Minibinder mutants against an alpha/beta hydrolase family protein

The target is an alpha/beta hydrolase family protein from Promicromonosporaceae.

Target sequence: MVPAPARTTLRILSAVAPPLAVRLGARAFGTVGPPARVRSIDAAVHAEAVRGTVQVGHDQVATYTWEPPGPVRATVLLVHGWRTRASRFGTLVGHLRAAGVRVVAYDAPGHGDSGGHHLTVVEHMAAMHAVTGRHGPVDAVVGHSLGAFTAGIALHEGFPARHLVALASPTGFDSVVATFRRLAGVPDRLHEPLCAHLARTLFPGQDDVRDRFDLRAHPAGVPAVFVHDTEDTVHGPGEAVDLHAAHPGSRLVLTRGLGHNRVLDDAAVARAVVEHVTGVHA

Starting binder: NGNDPGEVRILKKKIEKALKKVLPKEGVTDPKEVRDIVEYVLEEVDYYSLAEIKFLLSELQKA

All structures and outcomes here are computed predictions that have not been tested by experiment.

1. What does the binder mutant Val41Ala/Leu56Lys do, given that Val41 in helix 2 touches target Thr9 and Leu56 in helix 3 touches target Leu20? It ranks far worse than the start, which remains the incumbent. The mutant cannot be placed reliably on the target. Lost packing at 41 or a charge beside nonpolar Leu20 could be responsible.

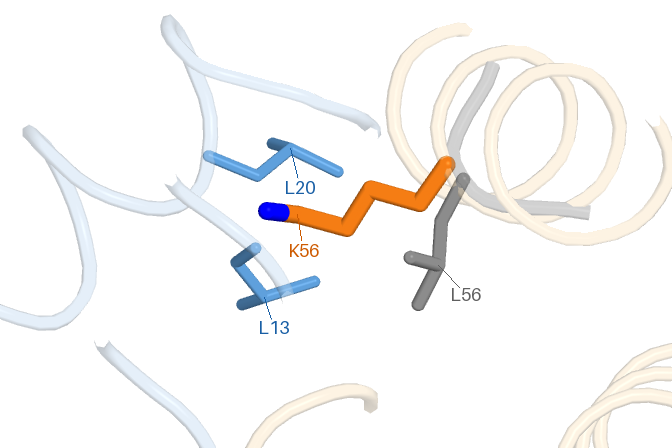
Leu56Lys overlaid on the incumbent's pose, with the old side chain gray, the new one orange, and target Leu13 and Leu20 blue. Each close-up shows one of several predicted models, with close polar atoms joined by dashes; the text goes by what most predictions agree on, which may be fewer bonds.

2. How does Leu23Arg fare, at a helix 1 leucine that only grazes target Ile12? Computed binding goes down, and leucine stays. No dependable pose emerges, but a long, charged side chain probably suits this nonpolar spot poorly.

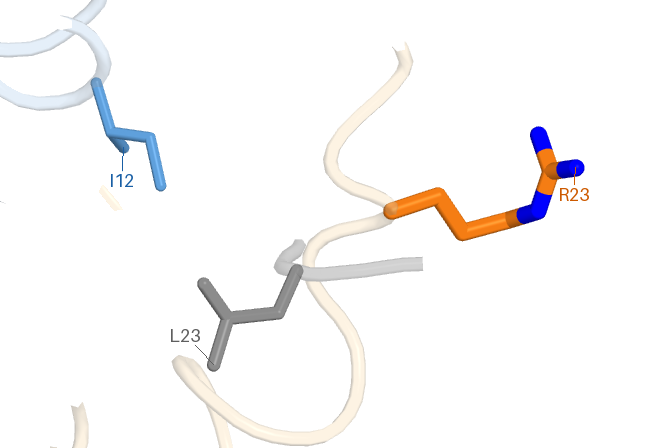
Leu23Arg overlaid on the incumbent's pose, near target Ile12.

3. What about Tyr48Lys/Phe55Trp, where loop residue Tyr48 meets target Arg23 and Phe55 in helix 3 covers target Ala17 and Leu20? The pair is predicted to impair binding and is dropped. Its placement is uncertain, so repulsion between lysine and Arg23, or crowding by tryptophan, are only possibilities.

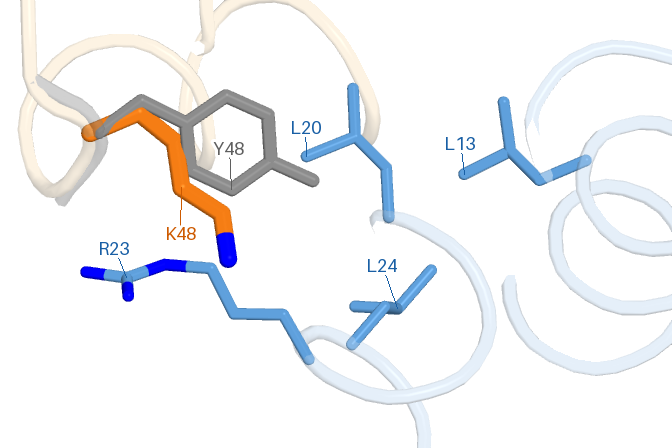
Tyr48Lys overlaid on the incumbent's pose, with target Leu13, Leu20, Arg23 and Leu24.

4. What follows from Glu26Phe, when this helix 1 glutamate makes a salt bridge and a backbone hydrogen bond with target Arg11 and touches Ile12? The mutant ranks far better and becomes the incumbent. Phe26 lies against target Ile12, Ala15 and Val16. Covering that hydrophobic patch is probably worth more than a salt bridge that must compete with water.

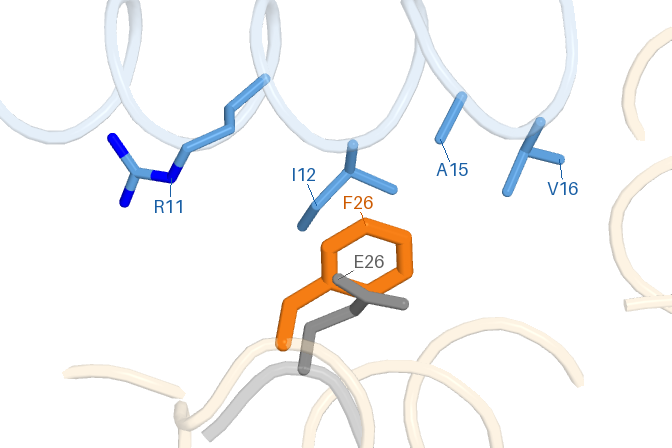
Glu26Phe with target Arg11, Ile12, Ala15 and Val16.

5. Does Ile37Thr matter, where helix 2 rests against target Thr8? It is predicted to stabilize the complex and is kept. Thr37 retains the contact, and binder Leu23 now packs against target Ile12. A smaller, more polar neighbor may suit Thr8 and let the binder settle closer.

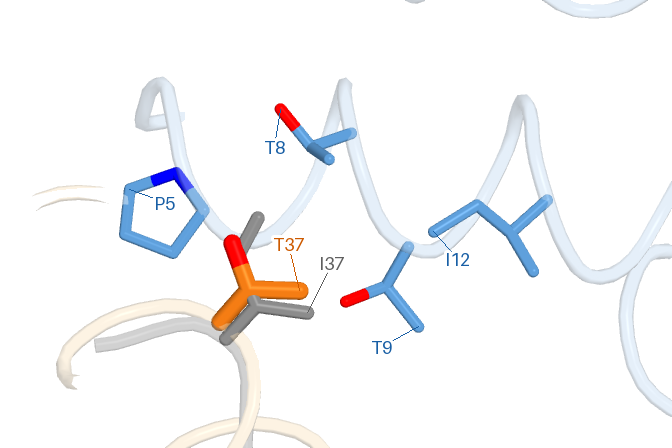
Ile37Thr with target Pro5, Thr8, Thr9 and Ile12.

6. What happens with Phe55Leu, which replaces a ring now touching target Ala17, Pro19 and Leu20? It ranks worse, so the incumbent stands. Leu55 reaches only Leu20, while binder Tyr47 gains contact with target Arg27. The footprint at 55 shrinks, though that alone may not explain the result.

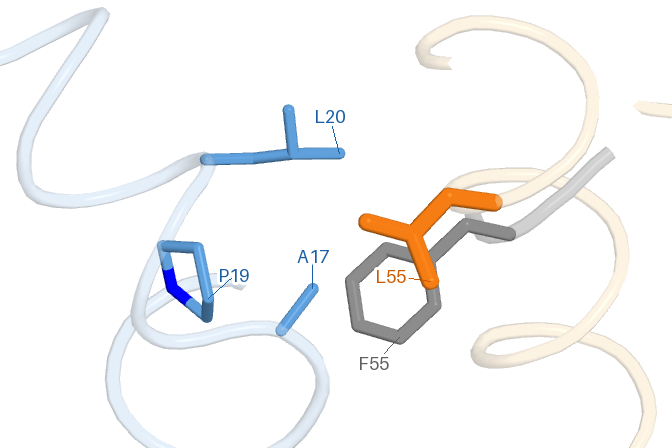
Phe55Leu with target Ala17, Pro19 and Leu20.

7. How does Glu59Met compare, at a helix 3 glutamate lying against target Ala17? Computed binding is essentially unchanged, and the mutation is not kept. Met59 touches target Val16 as well as Ala17, and binder Tyr47 meets target Arg27, but these extra contacts bring no evident benefit.

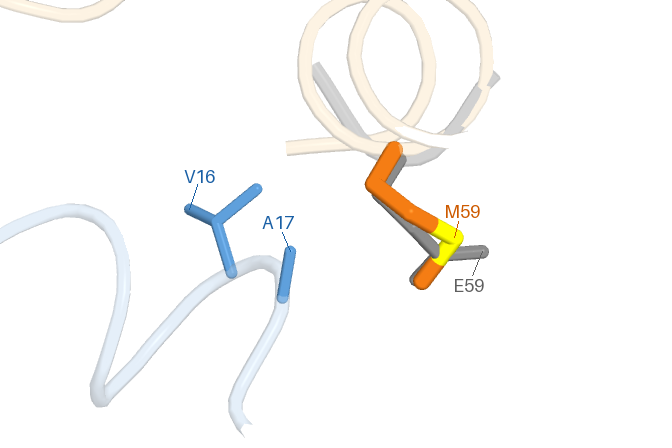
Glu59Met with target Val16 and Ala17.

8. What comes of Tyr48Phe/Glu59Ser, with Tyr48 currently against target Leu20 and Glu59 against target Ala17? Computed binding goes up, and both mutations carry forward. Phe48 contacts target Leu20, Arg23 and Leu24, while Ser59 only brushes Val16 and Ala17. Binder Tyr47 also picks up target Arg27. Removing a hydroxyl may favor packing among the leucines, although either mutation could supply the gain.

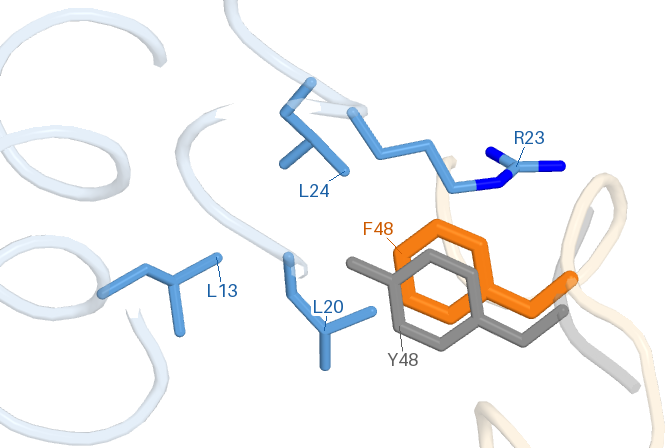
Tyr48Phe with target Leu13, Leu20, Arg23 and Leu24.

9. What about Phe48Leu/Phe55Val, replacing one ring on target Leu20, Arg23 and Leu24 and another on Ala17, Pro19 and Leu20? This mutant is predicted to improve binding and takes over as the incumbent. Leu48 keeps target Arg23 and Leu24, and Val55 keeps only Leu20. The reduced contacts do not explain the improvement, and neither mutation can be credited alone.

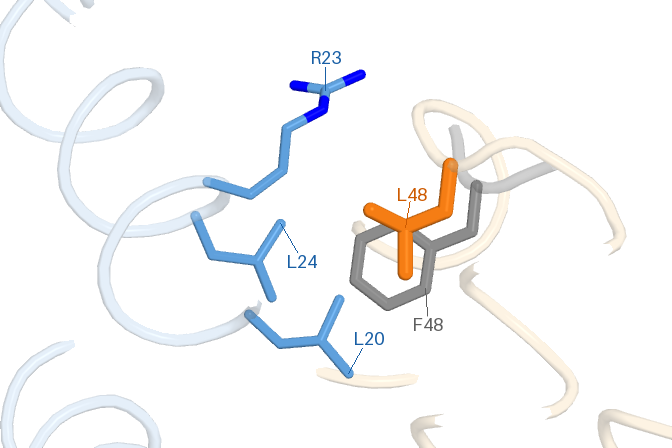
Phe48Leu with target Leu20, Arg23 and Leu24.

10. How does Phe26Thr/Glu52Ile fare? Phe26 covers target Ile12, Ala15 and Val16 and has a backbone hydrogen bond to Arg11, while Glu52 in helix 3 touches target Leu20 and forms a salt bridge with Arg23. The pair is predicted to destabilize the complex greatly and is discarded. Thr26 touches only Ile12, and Ile52 touches Arg23 with no charge to pair. Binder Tyr47 loses its backbone hydrogen bond to target Arg23, and binder Val55 leaves target Leu20. Both the uncovered patch and the lost salt bridge may contribute.

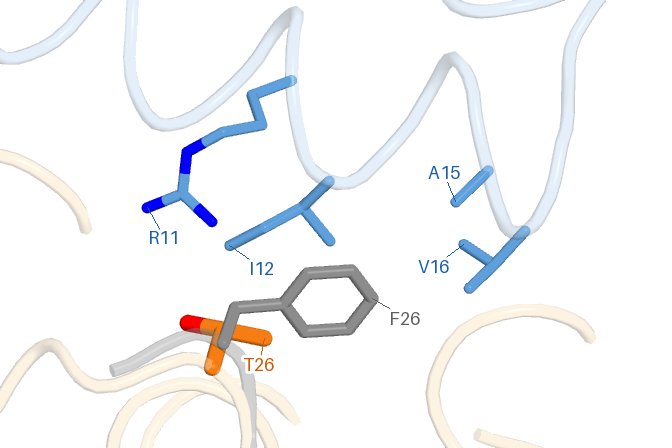
Phe26Thr with target Arg11, Ile12, Ala15 and Val16.

11. What does Tyr40Lys do, where a helix 2 ring lies across target Pro5, Ala6 and Thr9? Computed binding falls sharply, and tyrosine stays. The prediction settles on no trustworthy pose. A flexible, charged lysine probably cannot replace a broad ring against these small residues.

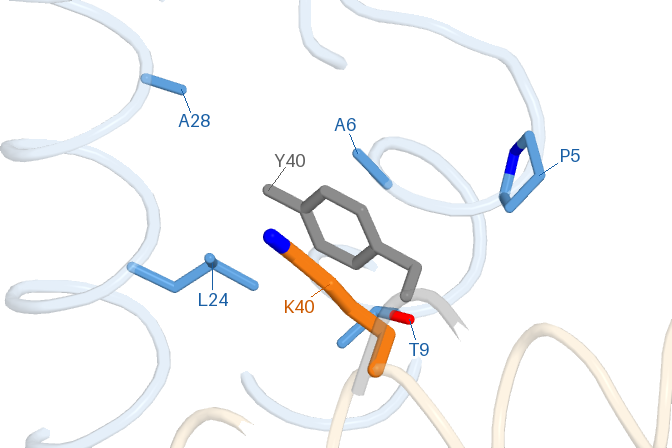
Tyr40Lys overlaid on the incumbent's pose, with target Pro5, Ala6, Thr9, Leu24 and Ala28.

12. Does Tyr47Phe/Val55Glu matter? Tyr47 in helix 2 leans on target Arg27 and makes a backbone hydrogen bond to Arg23, while Val55 touches target Leu20. The mutant ranks about level with the incumbent, which is retained. All these contacts persist, suggesting that the hydroxyl at 47 is dispensable and that position 55 can accommodate a charge.

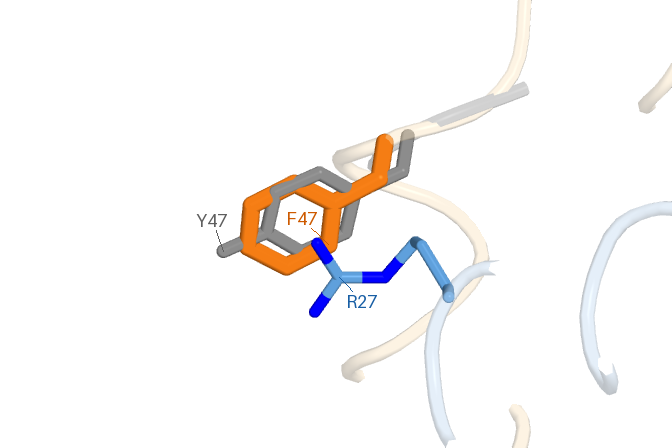
Tyr47Phe with target Arg27.

13. How does Tyr40Arg compare, again replacing the ring on target Pro5, Ala6 and Thr9? It ranks far worse and is set aside. Its contacts cannot be read reliably. As with lysine, the likely cause is trading aromatic packing for a positive charge on an uncharged patch.

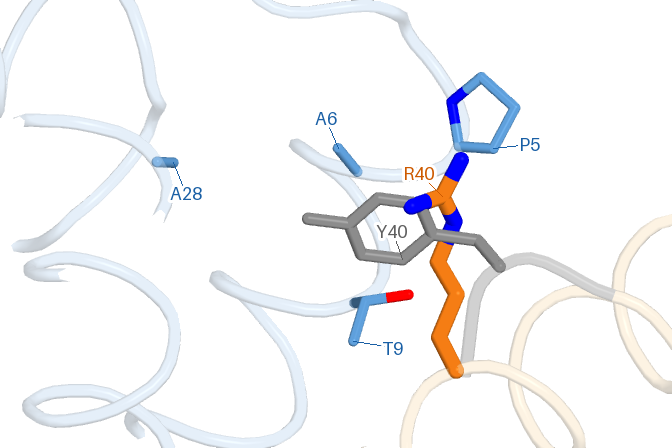
Tyr40Arg overlaid on the incumbent's pose, with target Pro5, Ala6, Thr9 and Ala28.

14. What follows from Tyr47Trp/Val55Phe, with Tyr47 engaging target Arg23 and Arg27 and Val55 on target Leu20? Predicted stability hardly moves, and neither mutation is adopted. Trp47 preserves the backbone hydrogen bond and the packing, and Phe55 spreads over target Ala17, Pro19 and Leu20. The larger rings apparently fit but together add little.

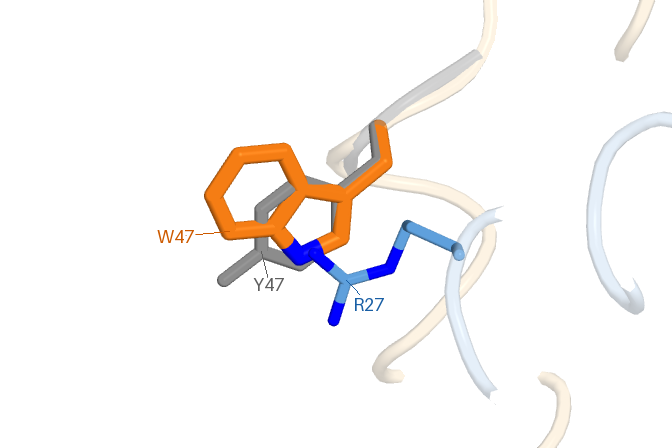
Tyr47Trp with target Arg27.

15. What happens with Tyr47Arg/Ser59Phe, where Tyr47 meets target Arg23 and Arg27 and Ser59 skims target Val16 and Ala17? The pair is predicted to impair binding severely, so the incumbent stays. Arg47 puts its positive charge beside target Arg27 and loses the backbone hydrogen bond. Phe59 packs against Val16 and Ala17, and binder Glu33 gains a hydrogen bond to target Thr8. However, binder Leu48 leaves target Arg23 and Leu24, and binder Glu52 leaves target Leu20. Charge repulsion is a plausible cause, though the bulk of Phe59 may also shift the binder.

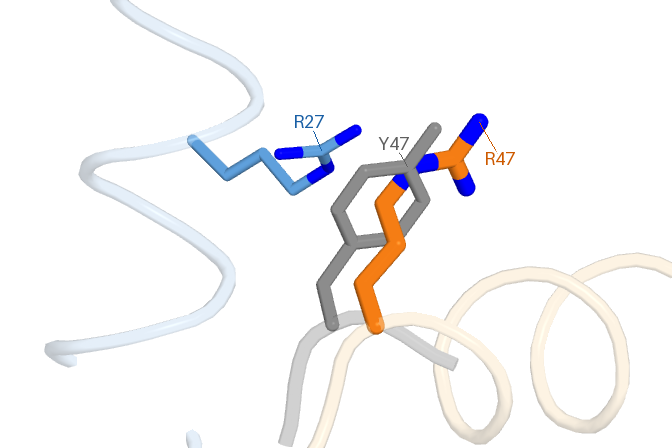
Tyr47Arg with target Arg27.

The best design overall is mutant 9, which ranks far better than the start and has a confidently predicted interface. It carries Glu26Phe/Ile37Thr/Tyr48Leu/Phe55Val/Glu59Ser.

Final binder: NGNDPGEVRILKKKIEKALKKVLPKFGVTDPKEVRDTVEYVLEEVDYLSLAEIKVLLSSLQKA

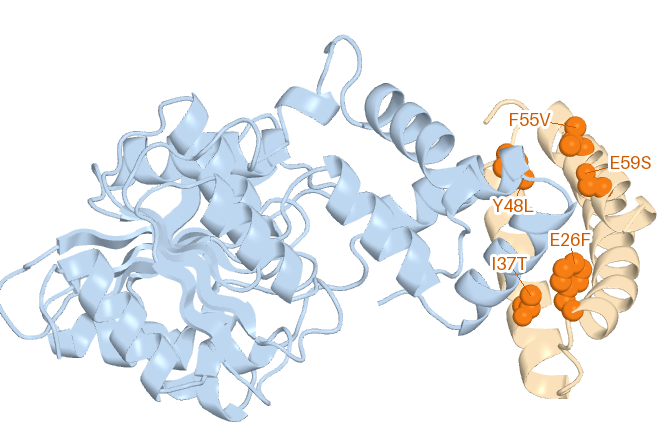
The final complex, with the target pale blue, the binder pale orange and side chains that differ from the start as orange spheres.

The predictions favor a binder that covers the target's nonpolar helical surface and offers acids to target Arg23 and Arg27. The clearest preferences are phenylalanine at binder position 26, over target Ile12, Ala15 and Val16, and tyrosine at 40, over target Pro5, Ala6 and Thr9. Threonine is favored over isoleucine at 37. Paired mutations give weaker support to a nonpolar residue at 48, an aromatic ring at 47, and retaining binder Val41, Leu56 and Glu52. Glu52 pairs with target Arg23, as the unvaried binder Glu44 does with target Arg27.

Extra contact at binder positions 55 and 59 brings no consistent predicted gain. The main thing to avoid is new positive charge at the interface: it ranks worse alone at binder position 23, far worse alone at 40, and appears in losing pairs at 47, 48 and 56.